Interface mutations in a minibinder designed against a CopG family protein

The starting design was a 91-residue minibinder modelled against a ribbon-helix-helix protein of the CopG family from Herbaspirillum. It lay along the target's single β-strand and wrapped over the adjoining helices.

The target sequence, possibly one domain of the protein, was: MPTLSKHVSRPHTDTSVAVTFRLEADEEQRLAELARQDLRTRSSFVRLLILRGMAAYDKDVKAGRA

The starting binder sequence was: MSREVEVTLTISASDRGASLRPQLGDDQARIRLASPSESADELVDEHERGVMPAIRVAREEYGIDLSAMEEQIRAAFRRLREALAERARRS

Here is the predicted structure of the unmutated complex.
């Protein structure tokens, strides 16, 4: 069990914030359609897109393109 | 005529780690990050770096054009950086 440095320090990132934006209805409908085709909920499909984006970014960093 | 749907990306950080939660309506998912970042700027950069390439992935792999919301996402991350910087100055 780590006991020392993590809970001694109070980083300013110890918080929860939200980033909110809107999809137009046709964008949401297209997203929902694609999610259904991939057997996922809409939020799970957005999660998949983000994970693939993170993987793509990591690959670019390893190749020296980021 | 268009009915808009709100997407919320909740960014959380604590001494136990960090996570990102995409939510559409009452439906949500979670991405857990391995460890907390060193600073607020690095934390926000890490999350933005995942979200912005997702727009490219959506277009290239799934044929969905999300470019119309790209500016909203960039503006939201700018506001997040400003809020965290302001909080740090008050601490």
């Amino acid at each position: 069990m780590p006991t020392l440095s993590k809970h001694v320090s109070r980083p300013h990132t110890d918080t929860s914030v939200a980033v909110t934006f809107r999809l137009e209805a046709d964008e949401e409908q297209r997203l929902a359609e694609l999610a259904r085709q991939d057997l996922r909920t809409r939020s799970s499909f957005v999660r998949l897109l983000i994970l693939r984006g993170m993987a793509a970014y990591d690959k670019d960093v390893k190749a020296g393109r980021a | 005529m268009s009915r808009e749907v709100e997407v919320t990306l909740t960014i959380s950080a604590s001494d136990r780690g960090a996570s990102l939660r995409p939510q559409l309506g009452d439906d949500q998912a979670r991405i857990r990050l391995a460890s907390p970042s060193e600073s607020a700027d690095e934390l926000v950069d890490e999350h933005e770096r995942g979200v912005m390439p997702a727009i490219r992935v959506a277009r290239e792999e799934y044929g969905i054009d999300l470019s119309a919301m790209e500016e909203q996402i960039r503006a939201a991350f700018r506001r997040l950086r400003e809020a965290l910087a302001e909080r740090a100055r008050r601490s």

In the binder's first strand, Val5, Val7, Leu9, Ile11 and Ala13 paired through backbone hydrogen bonds with the target strand from Leu23 to Thr15, while the binder's second helix covered that strand's side chains. The other two strands and the first helix met a largely helical surface that included target Ser43, Arg47, Leu49 and Ile50. All structures and effects described here were computed, with each effect taken from a prediction of the interface and none from measurement. Each variant was compared with the parent sequence, the best design up to that point, and mutations are numbered along the binder.

The M69H variant was predicted to bind far more tightly and became the parent sequence. In the binder's second helix, Met69 had packed against target Phe21 and Leu23, whereas histidine kept only Phe21. Elsewhere, binder Leu9, Ser12 and Asp27 gained packing with target Val19, Ser16 and Thr41, respectively. The imidazole ring may have suited its aromatic neighbour and helped the strands settle together, although the local contacts alone did not explain so large a gain.

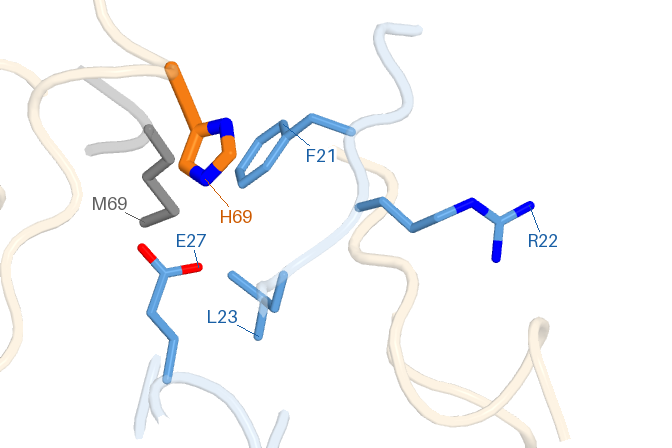
M69H is shown with the old side chain in gray, the new one in orange, and target Phe21, Arg22, Leu23 and Glu27 in blue. Throughout, dashed lines are the polar contacts of just the one model drawn; the description keeps to bonds found in a majority of the models.

L24H was predicted to diminish binding sharply and was discarded. Leu24, in the binder's second strand, had rested against target Arg42 and Ser43 and hydrogen-bonded to the latter through its backbone. The variant could not be placed reliably, so its contacts were unknown, but a rigid, polar ring may have fitted poorly in the space leucine had filled.

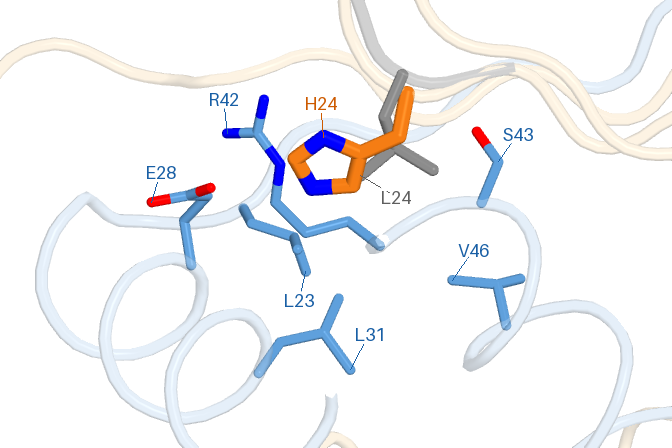
L24H is shown with target Leu23, Glu28, Leu31, Arg42, Ser43 and Val46.

E6K+L9F was predicted to bind much more weakly and was dropped. Binder Glu6 had formed a salt bridge with target Arg22, and Leu9 had paired with Val19 while packing against it and Phe21. No dependable pose emerged. Lysine could have repelled the arginine, and phenylalanine could have crowded the paired strands, but the two effects could not be separated.

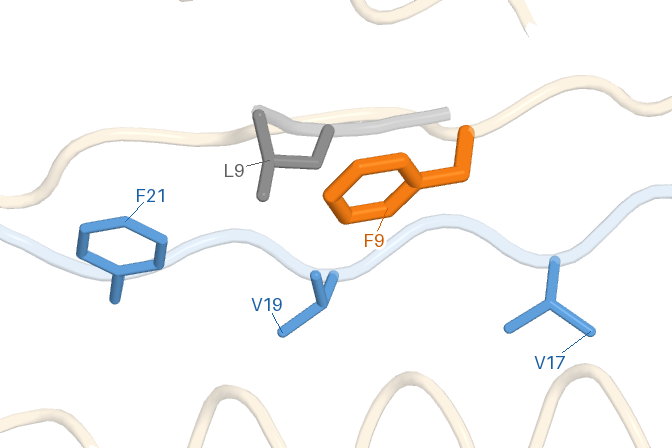
L9F is shown with target Val17, Val19 and Phe21, with the variant laid onto the earlier design's pose.

With E61D, the binder was predicted to bind more weakly, and the parent sequence was retained. Both glutamate and aspartate at this position in the first helix formed a salt bridge with target Arg52, although the variant lost the separate bridge between binder Glu6 and target Arg22. The shorter side chain may have reached its partner only at some cost to the overall fit.

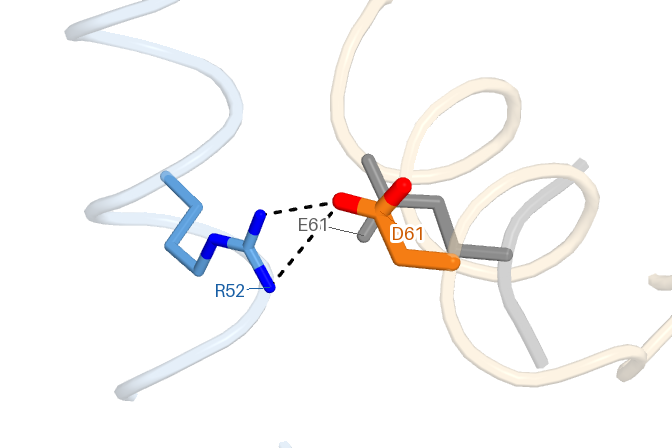
E61D is shown with target Arg52.

I11L was predicted to diminish binding greatly and was not kept. Leucine preserved the backbone pairing with target Val17 and even added packing against it, but binder Leu9 and Ser12 lost their packing with target Val19 and Ser16. Isoleucine branches at the β-carbon and favors extended strands, so its removal may have loosened this stretch of the interface.

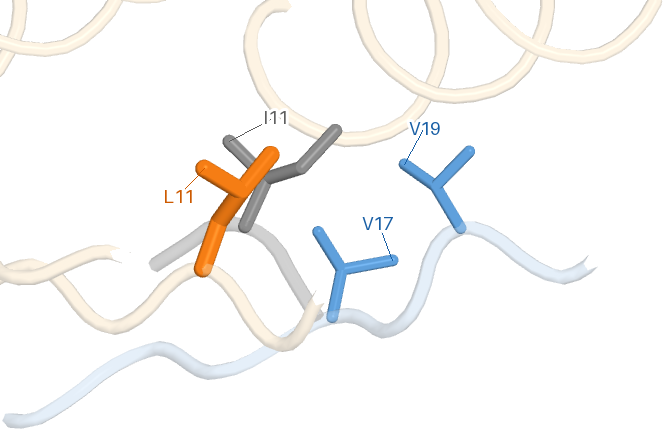
I11L is shown with target Val17 and Val19.

The S14N+D65F variant was predicted to bind far more weakly and was set aside. Ser14, in the binder's first strand, had hydrogen-bonded to and packed against target Asp14, whereas asparagine only grazed Thr13 and Asp14. Binder loop position 65 made marginal contact with target Glu27 both before and after. Losing the serine interaction was a plausible cause, though an exposed phenylalanine may also have contributed.

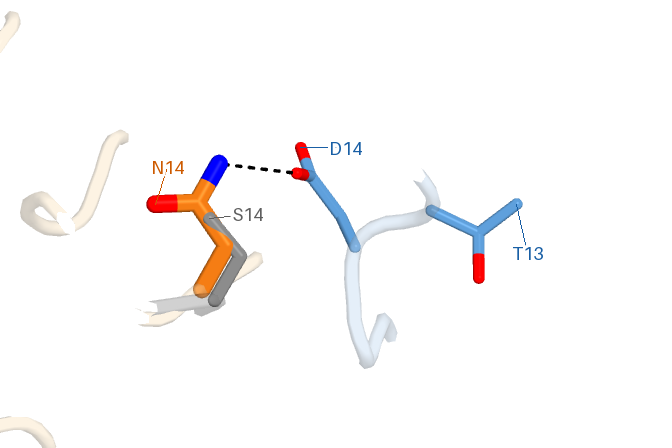
S14N is shown with target Thr13 and Asp14.

D27E was predicted to boost binding and was carried forward. In the binder's third strand, Asp27 had packed against target Thr41 and hydrogen-bonded to Ser43. Glutamate kept the Thr41 contact, bonded to the backbone of Arg42 and Ser43, and added packing and a salt bridge with Arg42. The extra methylene probably let the carboxylate engage both the arginine and the amides exposed at the start of this target helix.

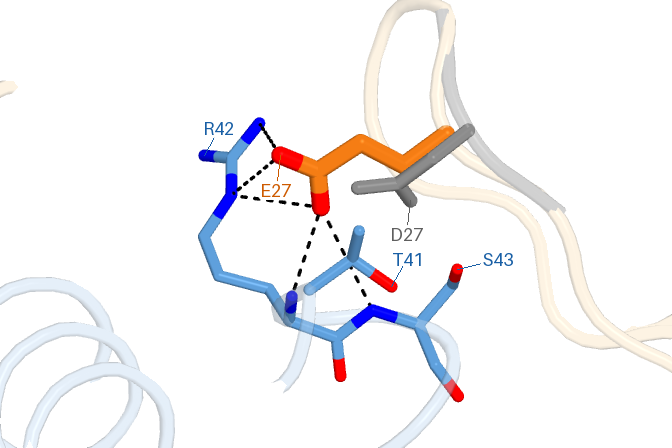
D27E is shown with target Thr41, Arg42 and Ser43.

L80F left predicted binding essentially unchanged and was not adopted. Like leucine, phenylalanine in the binder's second helix lay across target Thr15, Ser16 and Val17, so its added bulk found no new partner. Nearby, binder Ser14 lost its contacts with target Asp14.

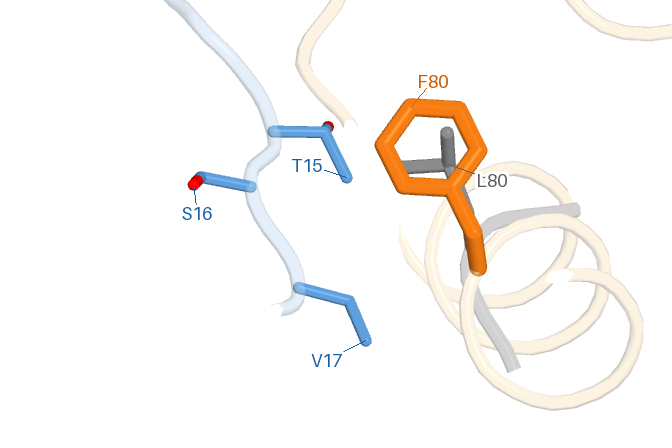
L80F is shown with target Thr15, Ser16 and Val17.

R16Q+Y62A was predicted to bind about as tightly as the parent sequence, which was retained. Binder loop residue Arg16 had only brushed target Pro11, and glutamine made no lasting contact. Tyr62, in the first helix, had packed against target Leu34, Phe45 and Leu49 and hydrogen-bonded to Arg30 and Arg52, whereas alanine scarcely reached Arg30 and Leu34. The contacts did not explain this tolerance. Either the tyrosine contributed less than its position suggested, or the other mutation offset its loss.

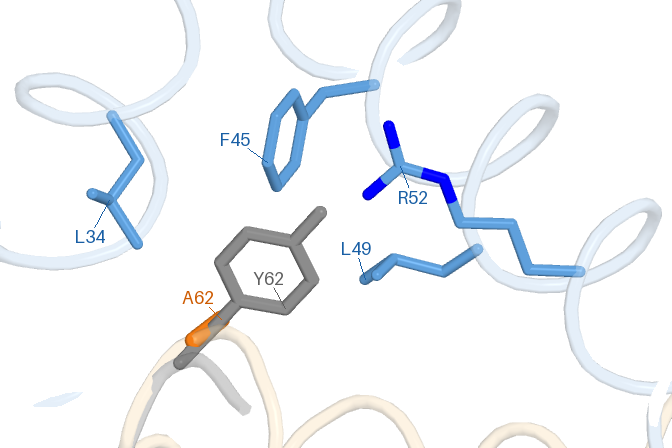
Y62A is shown with target Leu34, Phe45, Leu49 and Arg52.

S91E made no appreciable difference to predicted binding and was not kept. Neither residue at the binder's C-terminus held a stable contact with the target, so the added charge apparently had no partner.

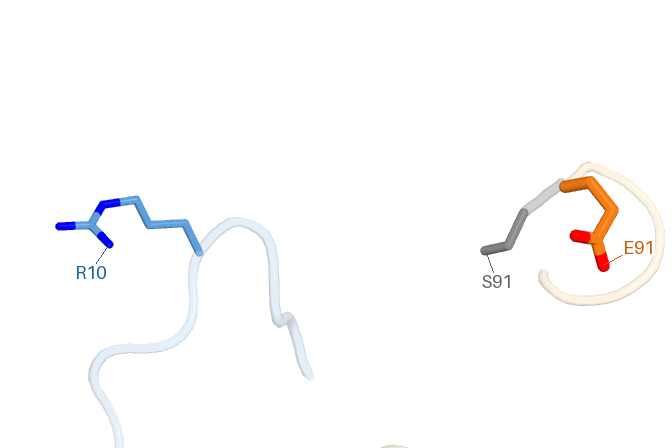
S91E is shown with target Arg10.

The P22I+E46R variant was predicted to bind more tightly, and both mutations entered the parent sequence. Pro22, in the binder's second strand, had packed against target Val46 and Arg47, and isoleucine extended that contact to Ser43 and Ile50. Position 46, in the first helix, only skimmed target Met54 with either residue. Fuller hydrophobic coverage of the target helix offered a likely explanation, but the charge reversal could also have helped, and neither mutation was tested alone.

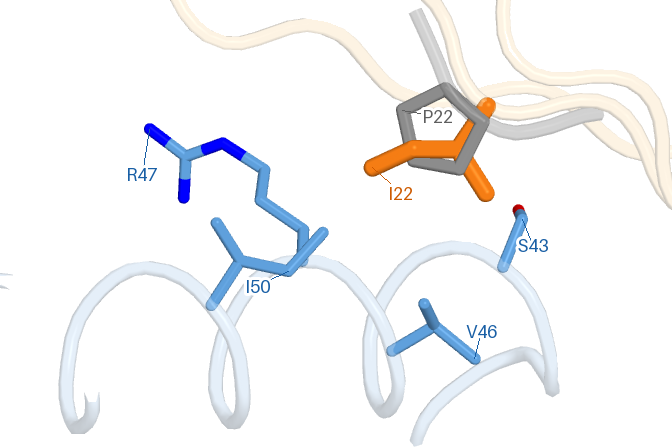
P22I is shown with target Ser43, Val46, Arg47 and Ile50.

E38L was predicted to boost binding and was carried forward. This binder loop position had no persistent target contact with either side chain, and the variant lost some contacts elsewhere, including those of binder Ile31 and His47 with target Met54. The interface therefore did not account for the gain, which may have arisen within the binder's own fold.

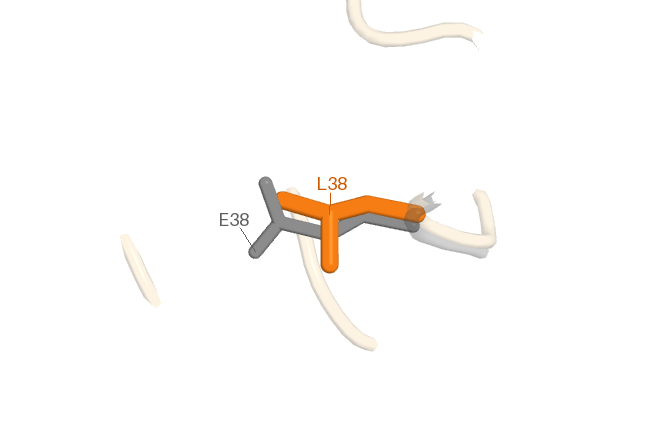
E38L is shown, with no target residue close enough to be drawn.

For I11P, the prediction was of much weaker binding, and the mutation was rejected. The backbone pairing with target Val17 disappeared, and proline packed against Thr15 instead. The pose shifted, and binder Val5 also lost its pairing with target Leu23. Proline lacks an amide hydrogen and fits strands poorly, so this result, like that for leucine, suggested a need for a strongly strand-forming residue here.

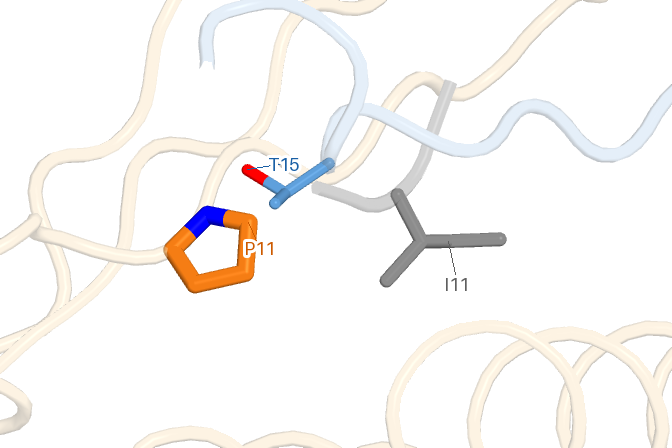
I11P is shown with target Thr15, with the old binder laid onto the new pose.

L80F, introduced into the updated parent sequence, was predicted to diminish binding and was discarded. The ring again covered target Thr15, Ser16 and Val17, while binder Ser12 and Ser14 lost their hydrogen bonds to target Ser16 and Asp14. In both backgrounds, the larger side chain seemed to disturb the neighbouring strand, though it carried a net predicted cost only in this one.

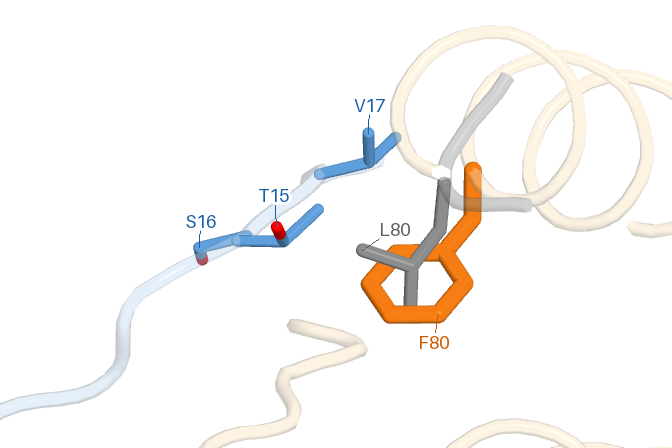
L80F is shown with target Thr15, Ser16 and Val17.

The R30K variant was predicted to bind much as the parent sequence did and was not adopted. This position in the binder's third strand hydrogen-bonded to target Arg47 through its backbone, which probably explained why either basic side chain served.

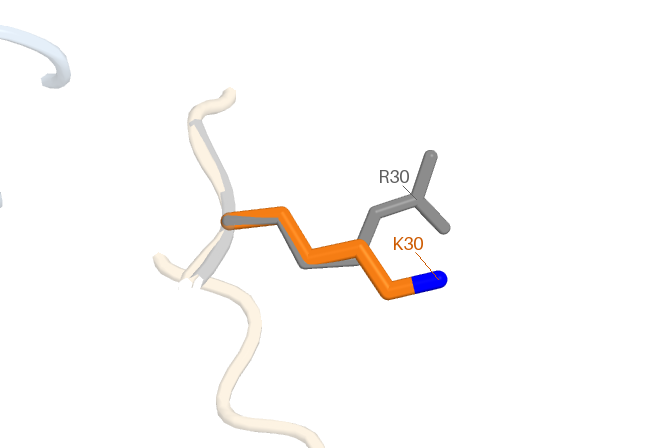
R30K is shown, with no target residue close enough to be drawn.

L33P was predicted to diminish binding severely and was dropped. Binder Leu33 had made only glancing contact with target Met54, and proline made no consistent contact. So small a loss hardly explained the outcome. More probably, proline distorted the third strand, which presented binder Glu27, Ala29 and Ile31 to the target.

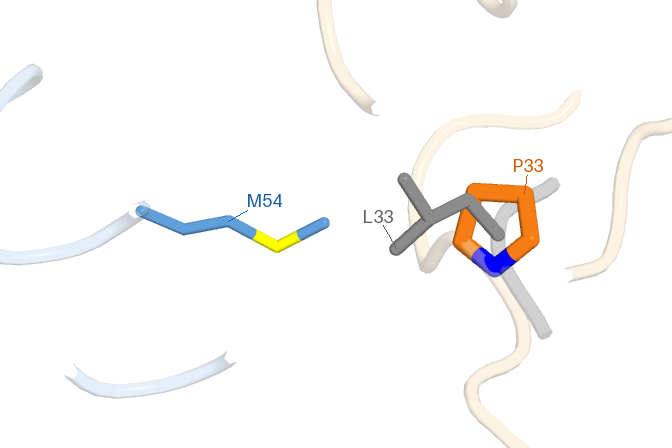
L33P is shown with target Met54.

The best design overall combined P22I+D27E+E38L+E46R+M69H. It was predicted to bind far more tightly than the starting design, and its interface was modelled with confidence.

Its sequence was: MSREVEVTLTISASDRGASLRIQLGDEQARIRLASPSLSADELVDRHERGVMPAIRVAREEYGIDLSAHEEQIRAAFRRLREALAERARRS

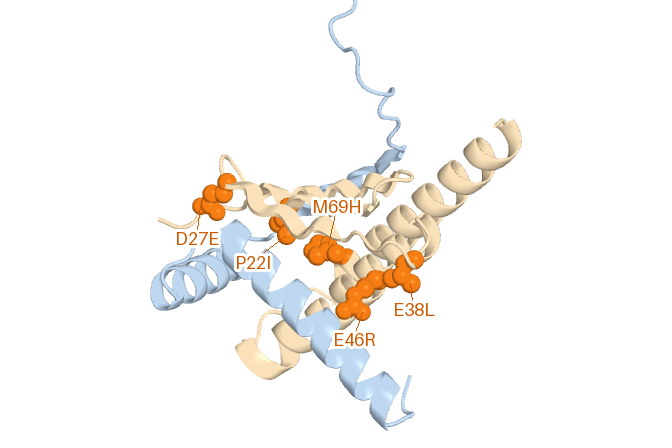
The whole final complex is shown with the target in pale blue, the binder in pale orange, and the side chains that differ from the start as orange spheres.

Taken together, the predictions favored a binder whose first strand paired continuously with target Thr15 to Leu23, with β-branched isoleucine at binder position 11 and histidine at 69 against target Phe21. They were also consistent with keeping Glu6, Leu9 and Ser14, although these were altered only in double mutants. On the helical surface, they favored leucine at binder position 24 and glutamate at both 27 and 61, reaching target Arg42 and Arg52, respectively. Isoleucine at 22, against target Val46 and Ile50, was favored in combination with Arg46 of the binder, and Leu38 was favored without touching the target. The predictions argued against proline at strand positions 11 and 33, a polar ring at 24, shorter acids at 27 and 61, and extra bulk at 80.